Study Questions on a Nanobody and a Nucleotidyltransferase Domain

The target is the nucleotidyltransferase domain-containing protein from Chloroflexota.

Target sequence: MTTEREAQLEALLRTLIERVKPEKVVLFGSYADDTATPQSDIDLLVILESDLRRDRRQEMISRALRPRRVPVDILAYTPAEVETCMANPASFVRHILTTGKIIYERHTERMVGESMG

Starting nanobody, numbered sequentially along the chain: QVQLVESGGGSVQAGGSLRLSCVASGDTYRLLLMGWFRQAPGKEREGVAALDTRDGSTYYADSVKGRFTVSLDNAKNTVYLQMNSLKPEDTALYYCAAAENYVLFALSPGFWEYWGQGTQVTVSA

Backbone model:
């Protein structure tokens, strides 16, 4: 990843943490596998607690990241939705979580998947 | 709730060594990352070394790799920076820092929540 791309991603992540307060952020697509071109979007899976429908979450996060100089595609799932996706081997979200690059994660004591009943 | 106190700074001739110490106190169970940053006059604060307290993974700036070693004594909540083969360009105010959460950009100061007051390191030619 180039220095300019790293700076752009770092700035986006800083804004995400401040304004959205996610549990976890995963980079996927061409930025994650180091095949990005100048025309490539930044692809992020954002995991957060939310009472909003998924389309509304994605809109809220996209608005929170404005203004920006590079296109960003946002997938926004709750931890509970991620658990459902992980149970399905064909899930795209499961694929992202197993092959993507974690760029932010809250402290491990809050780890997804630890059941308290 | 977390306080960081650095010590061990000083003046040394080029080629010399120093060891910095940073004692963390308070709610230290919240800390995931500990590390060292530095700021020379007229420059931006830059990451030097970071350590993930869960598995001991370490991260170093390219300019210090092979010369500096970060380590942690969990029993004392103390992170160390062993600085060997010091150069005049290592002259800076060195800060201990800590963070509660993992970030890929561990050497970026913008993701760190807790900061010490700094300890001066001066390296003479």
């Amino acid at each position: 990843m180039t220095t300019e791309r790293e700076a752009q991603l770092e700035a986006l992540l800083r804004t995400l943490i401040e304004r959205v307060k996610p549990e976890k952020v995963v980079l996927f697509g061409s930025y994650a596998d180091d095949t990005a071109t100048p025309q490539s979007d930044i692809d992020l899976l954002v995991i957060l607690e939310s009472d909003l429908r998924r389309d509304r979450r994605q809109e809220m996060i996209s608005r929170a990241l404005r203004p920006r100089r590079v296109p960003v595609d946002i997938l926004a799932y709750t931890p509970a939705e991620v658990e459902t996706c992980m149970a399905n081997p064909a899930s795209f979200v499961r694929h992202i979580l197993t092959t993507g690059k974690i760029i932010y994660e809250r402290h491990t004591e809050r780890m997804v998947g630890e059941s308290m009943g | 709730q977390v306080q960081l106190v650095e010590s061990g700074g000083g003046s040394v001739q080029a080629g010399g060594s120093l060891r910095l110490s940073c004692v963390a106190s308070g709610d230290t169970y919240r800390l995931l990352l500990m590390g060292w940053f530095r700021q020379a006059p007229g420059k931006e604060r830059e990451g030097v070394a970071a350590l993930d307290t869960r598995d001991g993974s370490t991260y170093y700036a390219d300019s210090v790799k092979g010369r500096f070693t970060v380590s942690l004594d969990n029993a004392k909540n103390t992170v160390y920076l062993q600085m060997n083969s010091l150069k005049p360009e290592d002259t800076a105010l060195y800060y201990c820092a800590a963070a509660e959460n993992y970030v890929l950009f561990a050497l970026s100061p913008g993701f760190w929540e807790y900061w010490g007051q700094g300890t001066q390191v001066t390296v003479s030619a």

All structures and effects here were computed, the effects from interface scores, and none was measured by experiment.

Problem: In the nanobody's CDR3 loop, Phe105 packs on Leu9, Glu10 and Leu13, which lie on a helix of the target. What is the predicted effect of replacing phenylalanine 105 with tyrosine?

Solution: The variant is inferior by the score, so phenylalanine stays. The model does not settle on a reliable placement, and new contacts for Tyr105 cannot be read. Tyrosine keeps the ring but adds a polar hydroxyl, which probably suits the greasy surface of Leu9 and Leu13 less well.

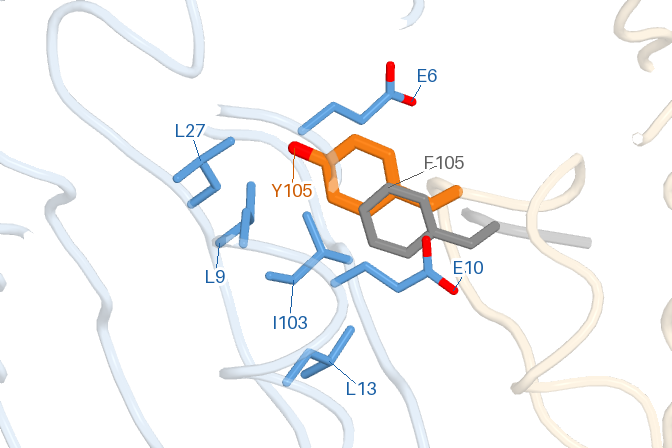
Phenylalanine 105 to tyrosine, with the old side chain in gray, the new one in orange and target residues, including Leu9, Glu10 and Leu13, in blue. These views use one predicted model apiece and draw its polar contacts as dashes; the text follows the consensus of the predictions, so the two can differ.

Problem: Phe111, also in CDR3, packs further along the same target helix, on Glu10, Leu13, Arg14 and Ile17. How does the design fare when phenylalanine 111 becomes leucine?

Solution: This replacement is predicted to be strongly deleterious, and the running best is unchanged. No dependable pose emerges for Leu111. Leucine is still hydrophobic, but it is smaller and has no aromatic ring, so it probably covers less of this broad patch.

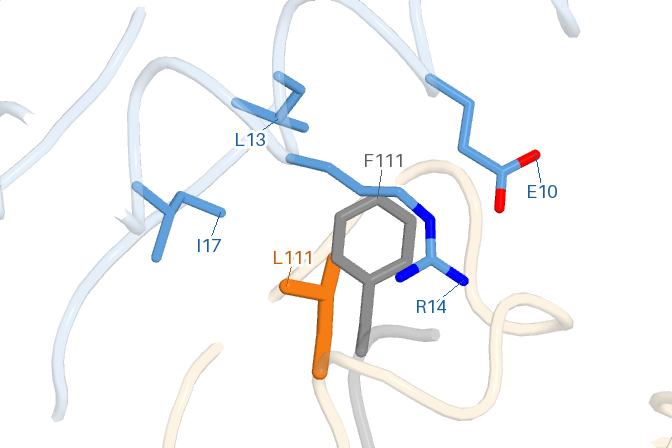
Phenylalanine 111 to leucine, drawn with target residues Glu10, Leu13, Arg14 and Ile17.

Problem: Tyr102 of CDR3 lies against a strand of the target. Its side chain packs on Ile102, Tyr104 and Glu105, and its backbone hydrogen-bonds with the backbone of Glu105. What follows from changing tyrosine 102 to proline?

Solution: By the score, the proline variant is inferior, and tyrosine is kept. The predicted interface is too uncertain to list new contacts. Proline removes the aromatic ring and restricts the backbone. Either change could disturb this site, and the result does not separate them.

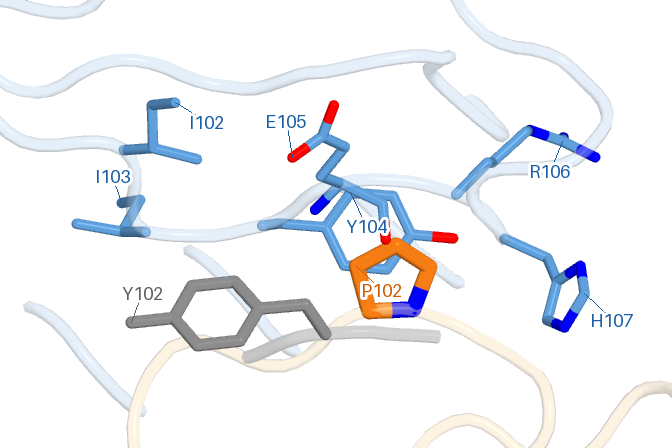
Tyrosine 102 to proline, laid onto the earlier design's pose, with target residues Ile102, Tyr104 and Glu105 among those drawn.

Problem: Arg54 sits in CDR2 and makes only marginal contact with the target's Glu105. What is the effect of replacing arginine 54 with glutamine?

Solution: The variant is predicted to be deleterious, so arginine remains. Gln54 has no placement that can be trusted. Glutamine is polar but uncharged, and losing a positive charge near acidic Glu105 may contribute. So slight a contact does not fully explain the result.

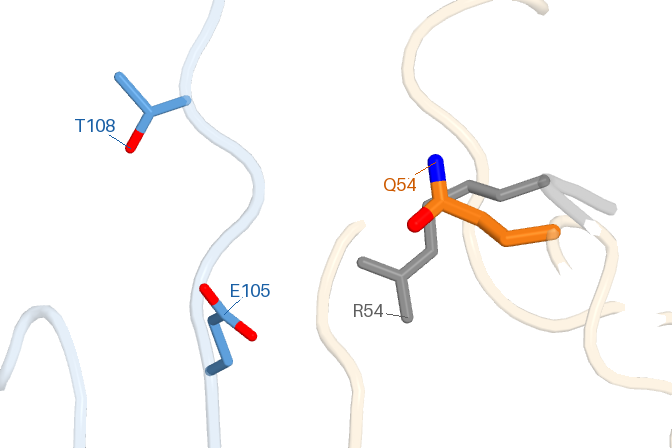
Arginine 54 to glutamine, with target residues Glu105 and Thr108.

Problem: At the same CDR2 position, where Arg54 only grazes Glu105, consider a shorter polar residue. How does arginine 54 to asparagine compare with the running best?

Solution: It is far inferior by the score, and the replacement is not carried forward. Again the modelled complex is unreliable, leaving no new contacts to interpret. Asparagine is both uncharged and much shorter than arginine, so it probably has little means of reaching Glu105.

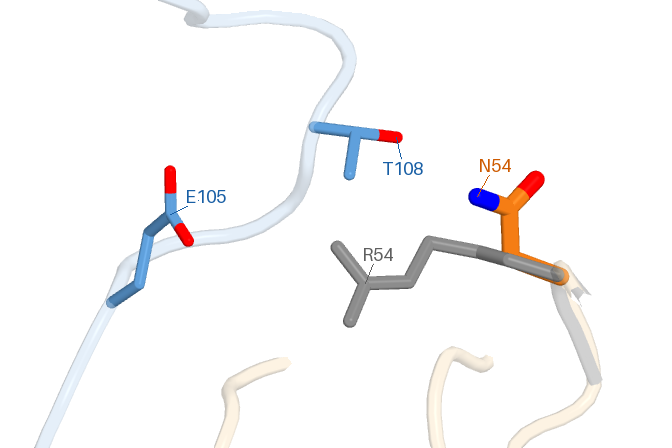
Arginine 54 to asparagine, laid onto the earlier design's pose, with target residues Glu105 and Thr108.

Problem: Now let the side chain at this position be hydrophobic. Arg54 still has its slight contact with Glu105. What does arginine 54 to leucine do?

Solution: A large loss is predicted, and arginine is retained. The model offers no convincing position for Leu54. Leucine brings neither charge nor polarity to a spot beside an acidic residue, which is a likely part of the problem.

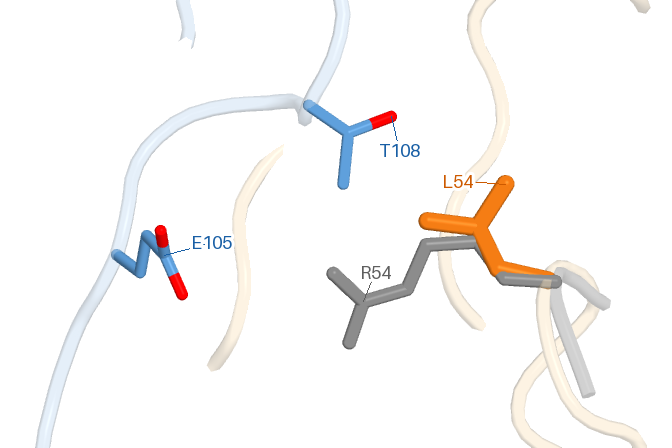
Arginine 54 to leucine, laid onto the earlier design's pose, with target residues Glu105 and Thr108.

Problem: Return to Tyr102, which packs on the target's Ile102, Tyr104 and Glu105 and shares a backbone hydrogen bond with Glu105. What happens when tyrosine 102 is changed to glutamate?

Solution: The replacement is predicted to be strongly deleterious, and the running best keeps its tyrosine. Glu102 cannot be placed with confidence. The variant exchanges an aromatic ring for a negative charge close to the target's own Glu105, so repulsion and lost packing are both plausible causes.

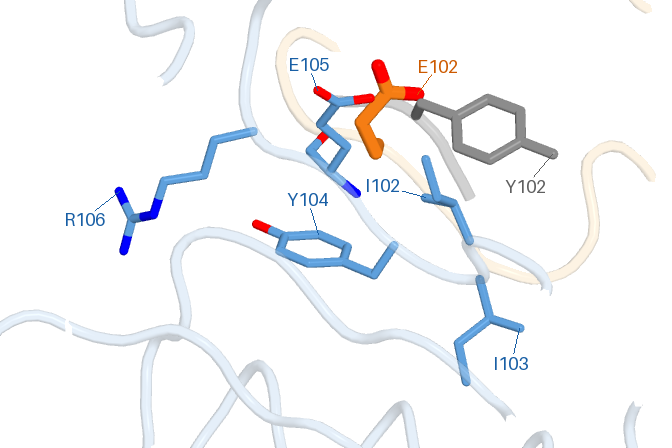
Tyrosine 102 to glutamate, laid onto the earlier design's pose, with target residues Ile102, Tyr104 and Glu105 among those drawn.

Problem: Lysine shares arginine's positive charge. With Arg54 in only light contact with Glu105, can arginine 54 be replaced by lysine?

Solution: Not according to the prediction, which puts this variant far below the running best. Arginine stays, and no trustworthy contacts are available for Lys54. Because lysine keeps the charge, charge alone cannot account for the preference for arginine. The size and shape of the side chain may matter too, but the contacts do not show how.

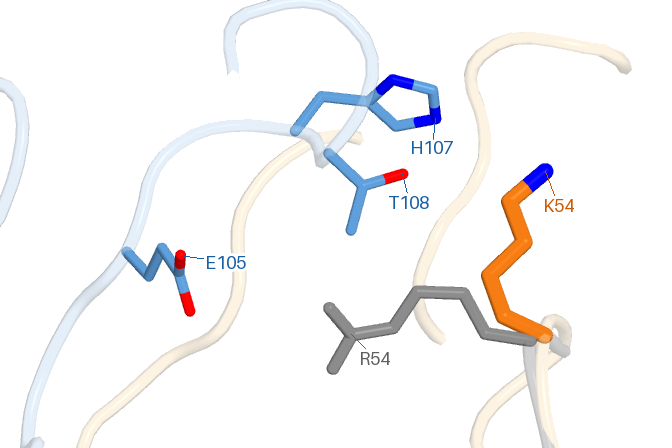
Arginine 54 to lysine, laid onto the earlier design's pose, with target residues Glu105, His107 and Thr108.

Problem: Phe105 packs on the target helix at Leu9, Glu10 and Leu13. What is the outcome of phenylalanine 105 to isoleucine, which is hydrophobic but not aromatic?

Solution: The isoleucine variant is inferior by the score and is set aside. Its pose is not clear enough to assign contacts. Isoleucine is smaller and lacks the ring, so hydrophobic character by itself seems not to be enough here.

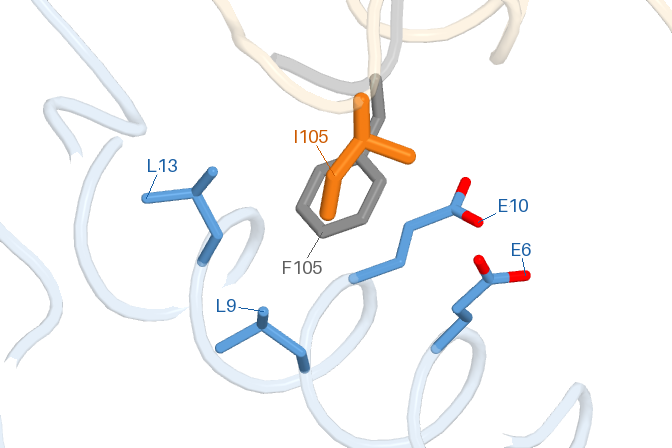
Phenylalanine 105 to isoleucine, with target residues Glu6, Leu9, Glu10 and Leu13.

Problem: Ser108 of CDR3 forms a hydrogen bond to the target's Glu10. How is the design affected when serine 108 becomes leucine?

Solution: The effect is predicted to be deleterious, so serine is kept. Where Leu108 would settle is left unresolved. Leucine's side chain cannot form the hydrogen bond that serine makes, and it would put a larger, greasy group near a charged residue.

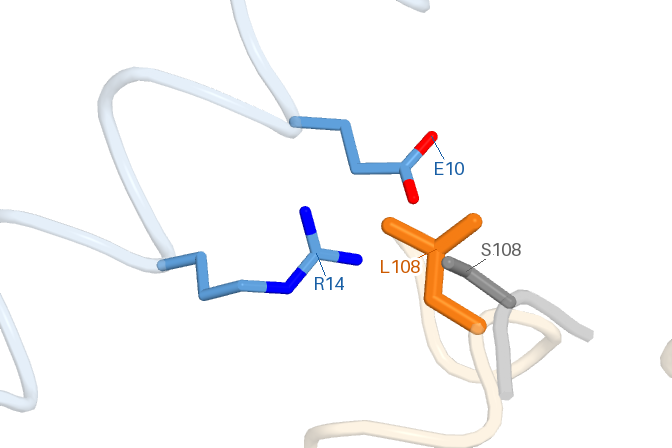
Serine 108 to leucine, with target residues Glu10 and Arg14.

Problem: Arg30, in CDR1, has only a faint contact with His107 in a loop of the target. What changes when arginine 30 is replaced with glutamine?

Solution: The variant is predicted to be neutral, and with no advantage shown, arginine remains in the running best. Here the new contacts can be read: Gln30 packs on His107, while the binder's Tyr102 no longer packs on the target's Tyr104. The gain and the loss may roughly offset each other.

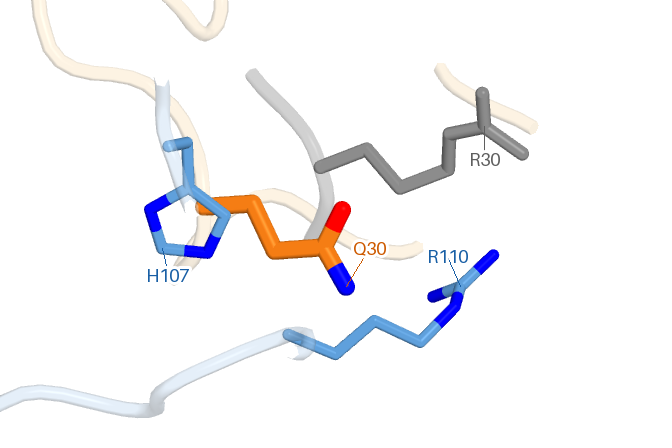
Arginine 30 to glutamine, with target residues His107 and Arg110.

Problem: Histidine offers a ring and some polarity in place of arginine's long charged chain. With Arg54 just reaching Glu105, what does arginine 54 to histidine do?

Solution: It is far inferior by the score, and arginine holds its place. The interface model is not dependable enough to describe His54. Histidine is shorter than arginine and only partly charged near neutral pH, so it is probably a poor stand-in beside Glu105.

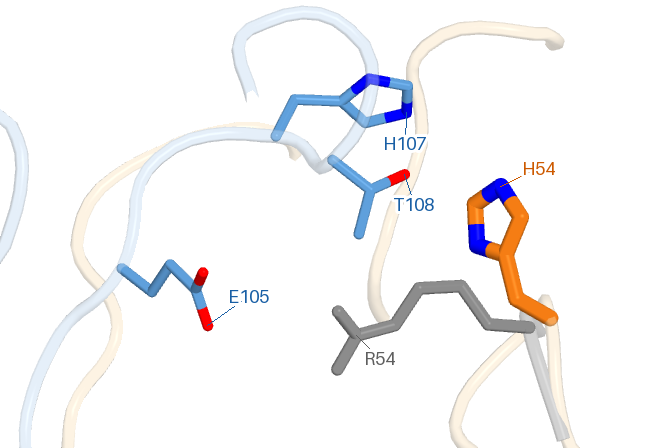
Arginine 54 to histidine, laid onto the earlier design's pose, with target residues Glu105, His107 and Thr108.

Problem: Tyr29 in CDR1 lies near the target's His107 and Glu109 but has little contact with either. What is the effect of changing tyrosine 29 to tryptophan?

Solution: The variant is superior by the score, and Trp29 is carried forward. It now packs on His107, and elsewhere the binder's Ser108 gains a hydrogen bond to the target's Arg14. Tryptophan's larger aromatic surface probably helps it cover His107.

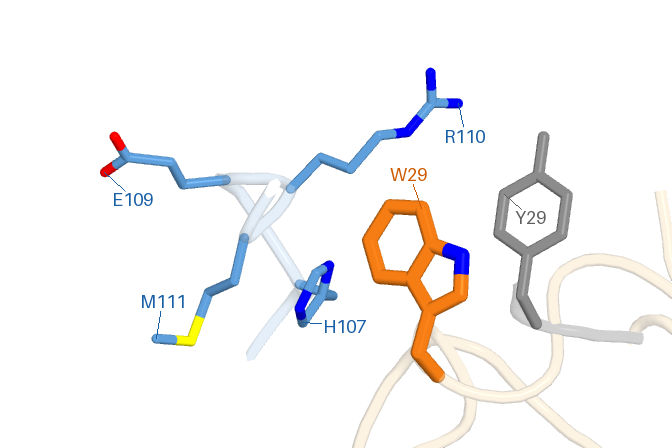
Tyrosine 29 to tryptophan, with target residues His107, Glu109, Arg110 and Met111.

Problem: In the running best, now with Trp29, the CDR3 residue Asn101 hydrogen-bonds to the target's Tyr104 and packs on Tyr104 and Arg106. What happens if asparagine 101 is cut back to alanine?

Solution: A large benefit is predicted, and Ala101 joins Trp29 in the running best. Ala101 still packs on Tyr104 and Arg106, but the hydrogen bond to Tyr104 is gone. The contacts alone do not explain the gain. One possibility is that a small nonpolar residue avoids the cost of burying asparagine's polar group.

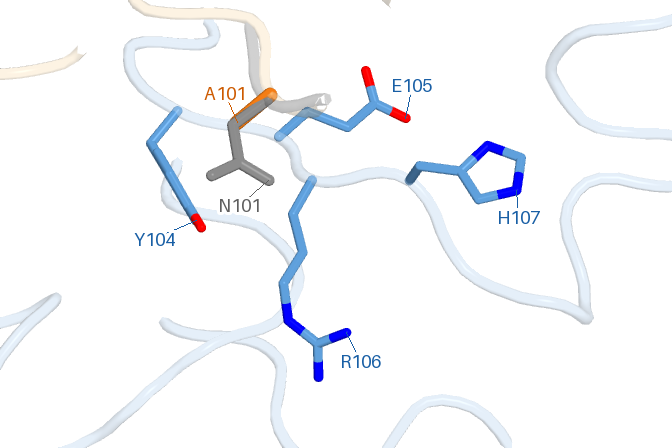
Asparagine 101 to alanine, with target residues Tyr104, Glu105, Arg106 and His107.

Problem: Phe111 packs on the target's Glu10, Leu13, Arg14 and Ile17. Since Glu10 is acidic, how does phenylalanine 111 to arginine fare?

Solution: The replacement is predicted to be strongly deleterious and is not kept. Arg111 has no reliable modelled position. Any attraction to Glu10 does not rescue the variant, perhaps because a charged chain suits Leu13 and Ile17 poorly and also meets the target's Arg14.

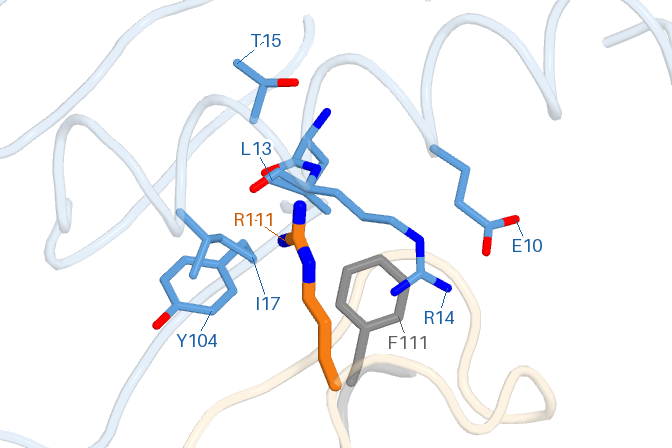
Phenylalanine 111 to arginine, laid onto the earlier design's pose, with target residues Glu10, Leu13, Arg14 and Ile17 among those drawn.

Problem: In the current running best, Phe105 packs on Glu6, Leu9, Glu10 and Leu13 of the target helix. What is the consequence of phenylalanine 105 to histidine?

Solution: By the score, this variant is far inferior, so phenylalanine remains. His105 cannot be located with any certainty. Histidine is aromatic but smaller and polar, which probably makes it a weak match for Leu9 and Leu13.

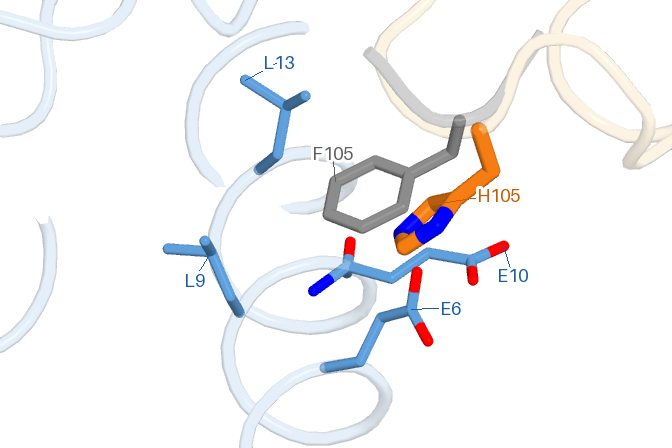
Phenylalanine 105 to histidine, laid onto the earlier design's pose, with target residues Glu6, Leu9, Glu10 and Leu13.

Problem: Tyr102 now packs on the target's Ile102 and keeps its backbone hydrogen bond with Glu105. What does replacing tyrosine 102 with tryptophan do?

Solution: The change is predicted to be beneficial, and Trp102 is carried forward with Trp29 and Ala101. It packs on both Ile102 and Ile103 and retains the backbone hydrogen bond, although the binder's Val103 loses its packing on Tyr104. The larger aromatic surface probably more than makes up for that loss.

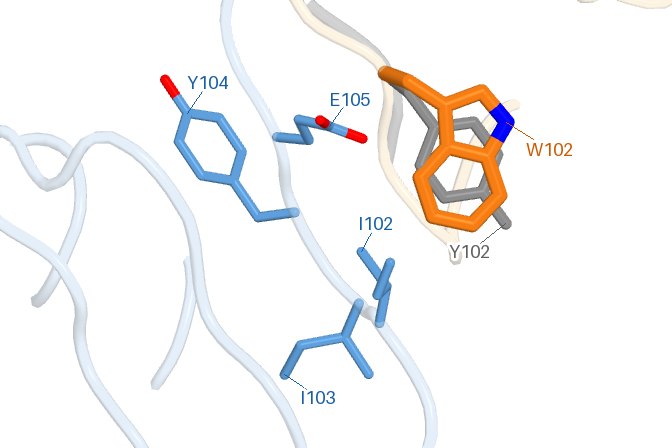
Tyrosine 102 to tryptophan, with target residues Ile102, Ile103, Tyr104 and Glu105.

Problem: Phe105 packs on Leu9, Glu10 and Leu13 of the target. Could a positive charge near Glu10 serve instead, through phenylalanine 105 to lysine?

Solution: The prediction is strongly against it, and the running best keeps phenylalanine. Lys105 yields no pose worth interpreting. A flexible charged chain probably cannot replace an aromatic ring against the two leucines, even with an acidic residue close by.

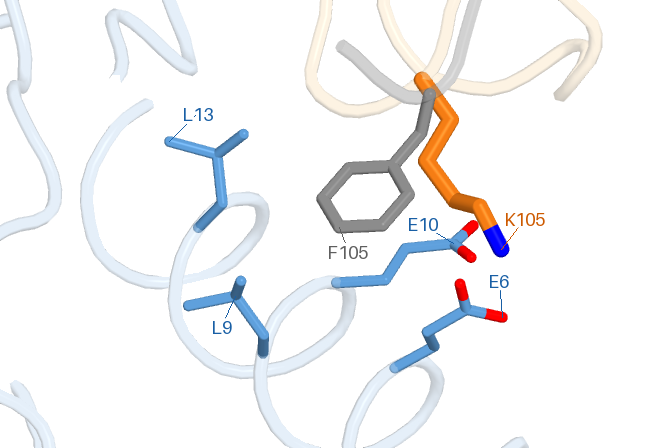
Phenylalanine 105 to lysine, laid onto the earlier design's pose, with target residues Glu6, Leu9, Glu10 and Leu13.

The overall best design carries tyrosine 29 to tryptophan, asparagine 101 to alanine and tyrosine 102 to tryptophan, and is far superior to the starting nanobody by the score.

Final nanobody: QVQLVESGGGSVQAGGSLRLSCVASGDTWRLLLMGWFRQAPGKEREGVAALDTRDGSTYYADSVKGRFTVSLDNAKNTVYLQMNSLKPEDTALYYCAAAEAWVLFALSPGFWEYWGQGTQVTVSA

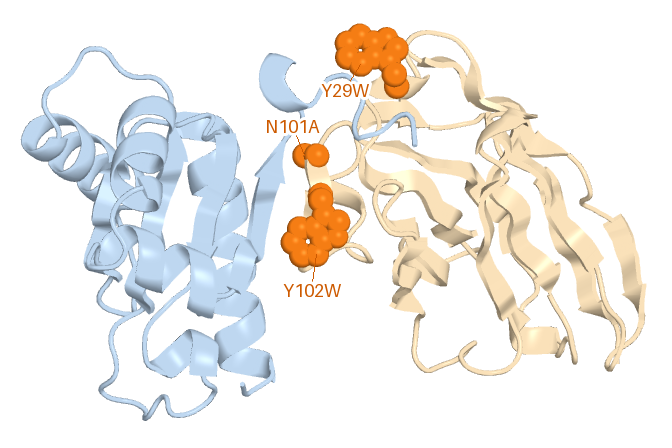
The whole final complex, with the target in pale blue, the binder in pale orange and the side chains that differ from the start as orange spheres.

What does this target want from a binder? The predictions favor large, nonpolar aromatic side chains against its helix. Phenylalanine at binder positions 105 and 111 outscores every replacement tried, so polar, charged or merely aliphatic residues are best avoided there. Against the target's strand, position 102 favors a broad aromatic residue, tryptophan over tyrosine, while proline and glutamate are disfavored.

Beside it, position 101 favors small alanine over asparagine, for reasons the contacts leave open. Position 29 favors tryptophan, which covers His107. Serine suits position 108, where it hydrogen-bonds to Glu10 and Arg14 in the final model, and leucine does not.

Position 54 favors arginine over all five alternatives, including lysine. The final model shows a salt bridge to Glu105, but charge alone does not explain the preference. Position 30 appears more tolerant, since glutamine scores about the same as arginine. Only one alternative was tried at each of positions 29, 30, 101 and 108, so those lessons are the more tentative.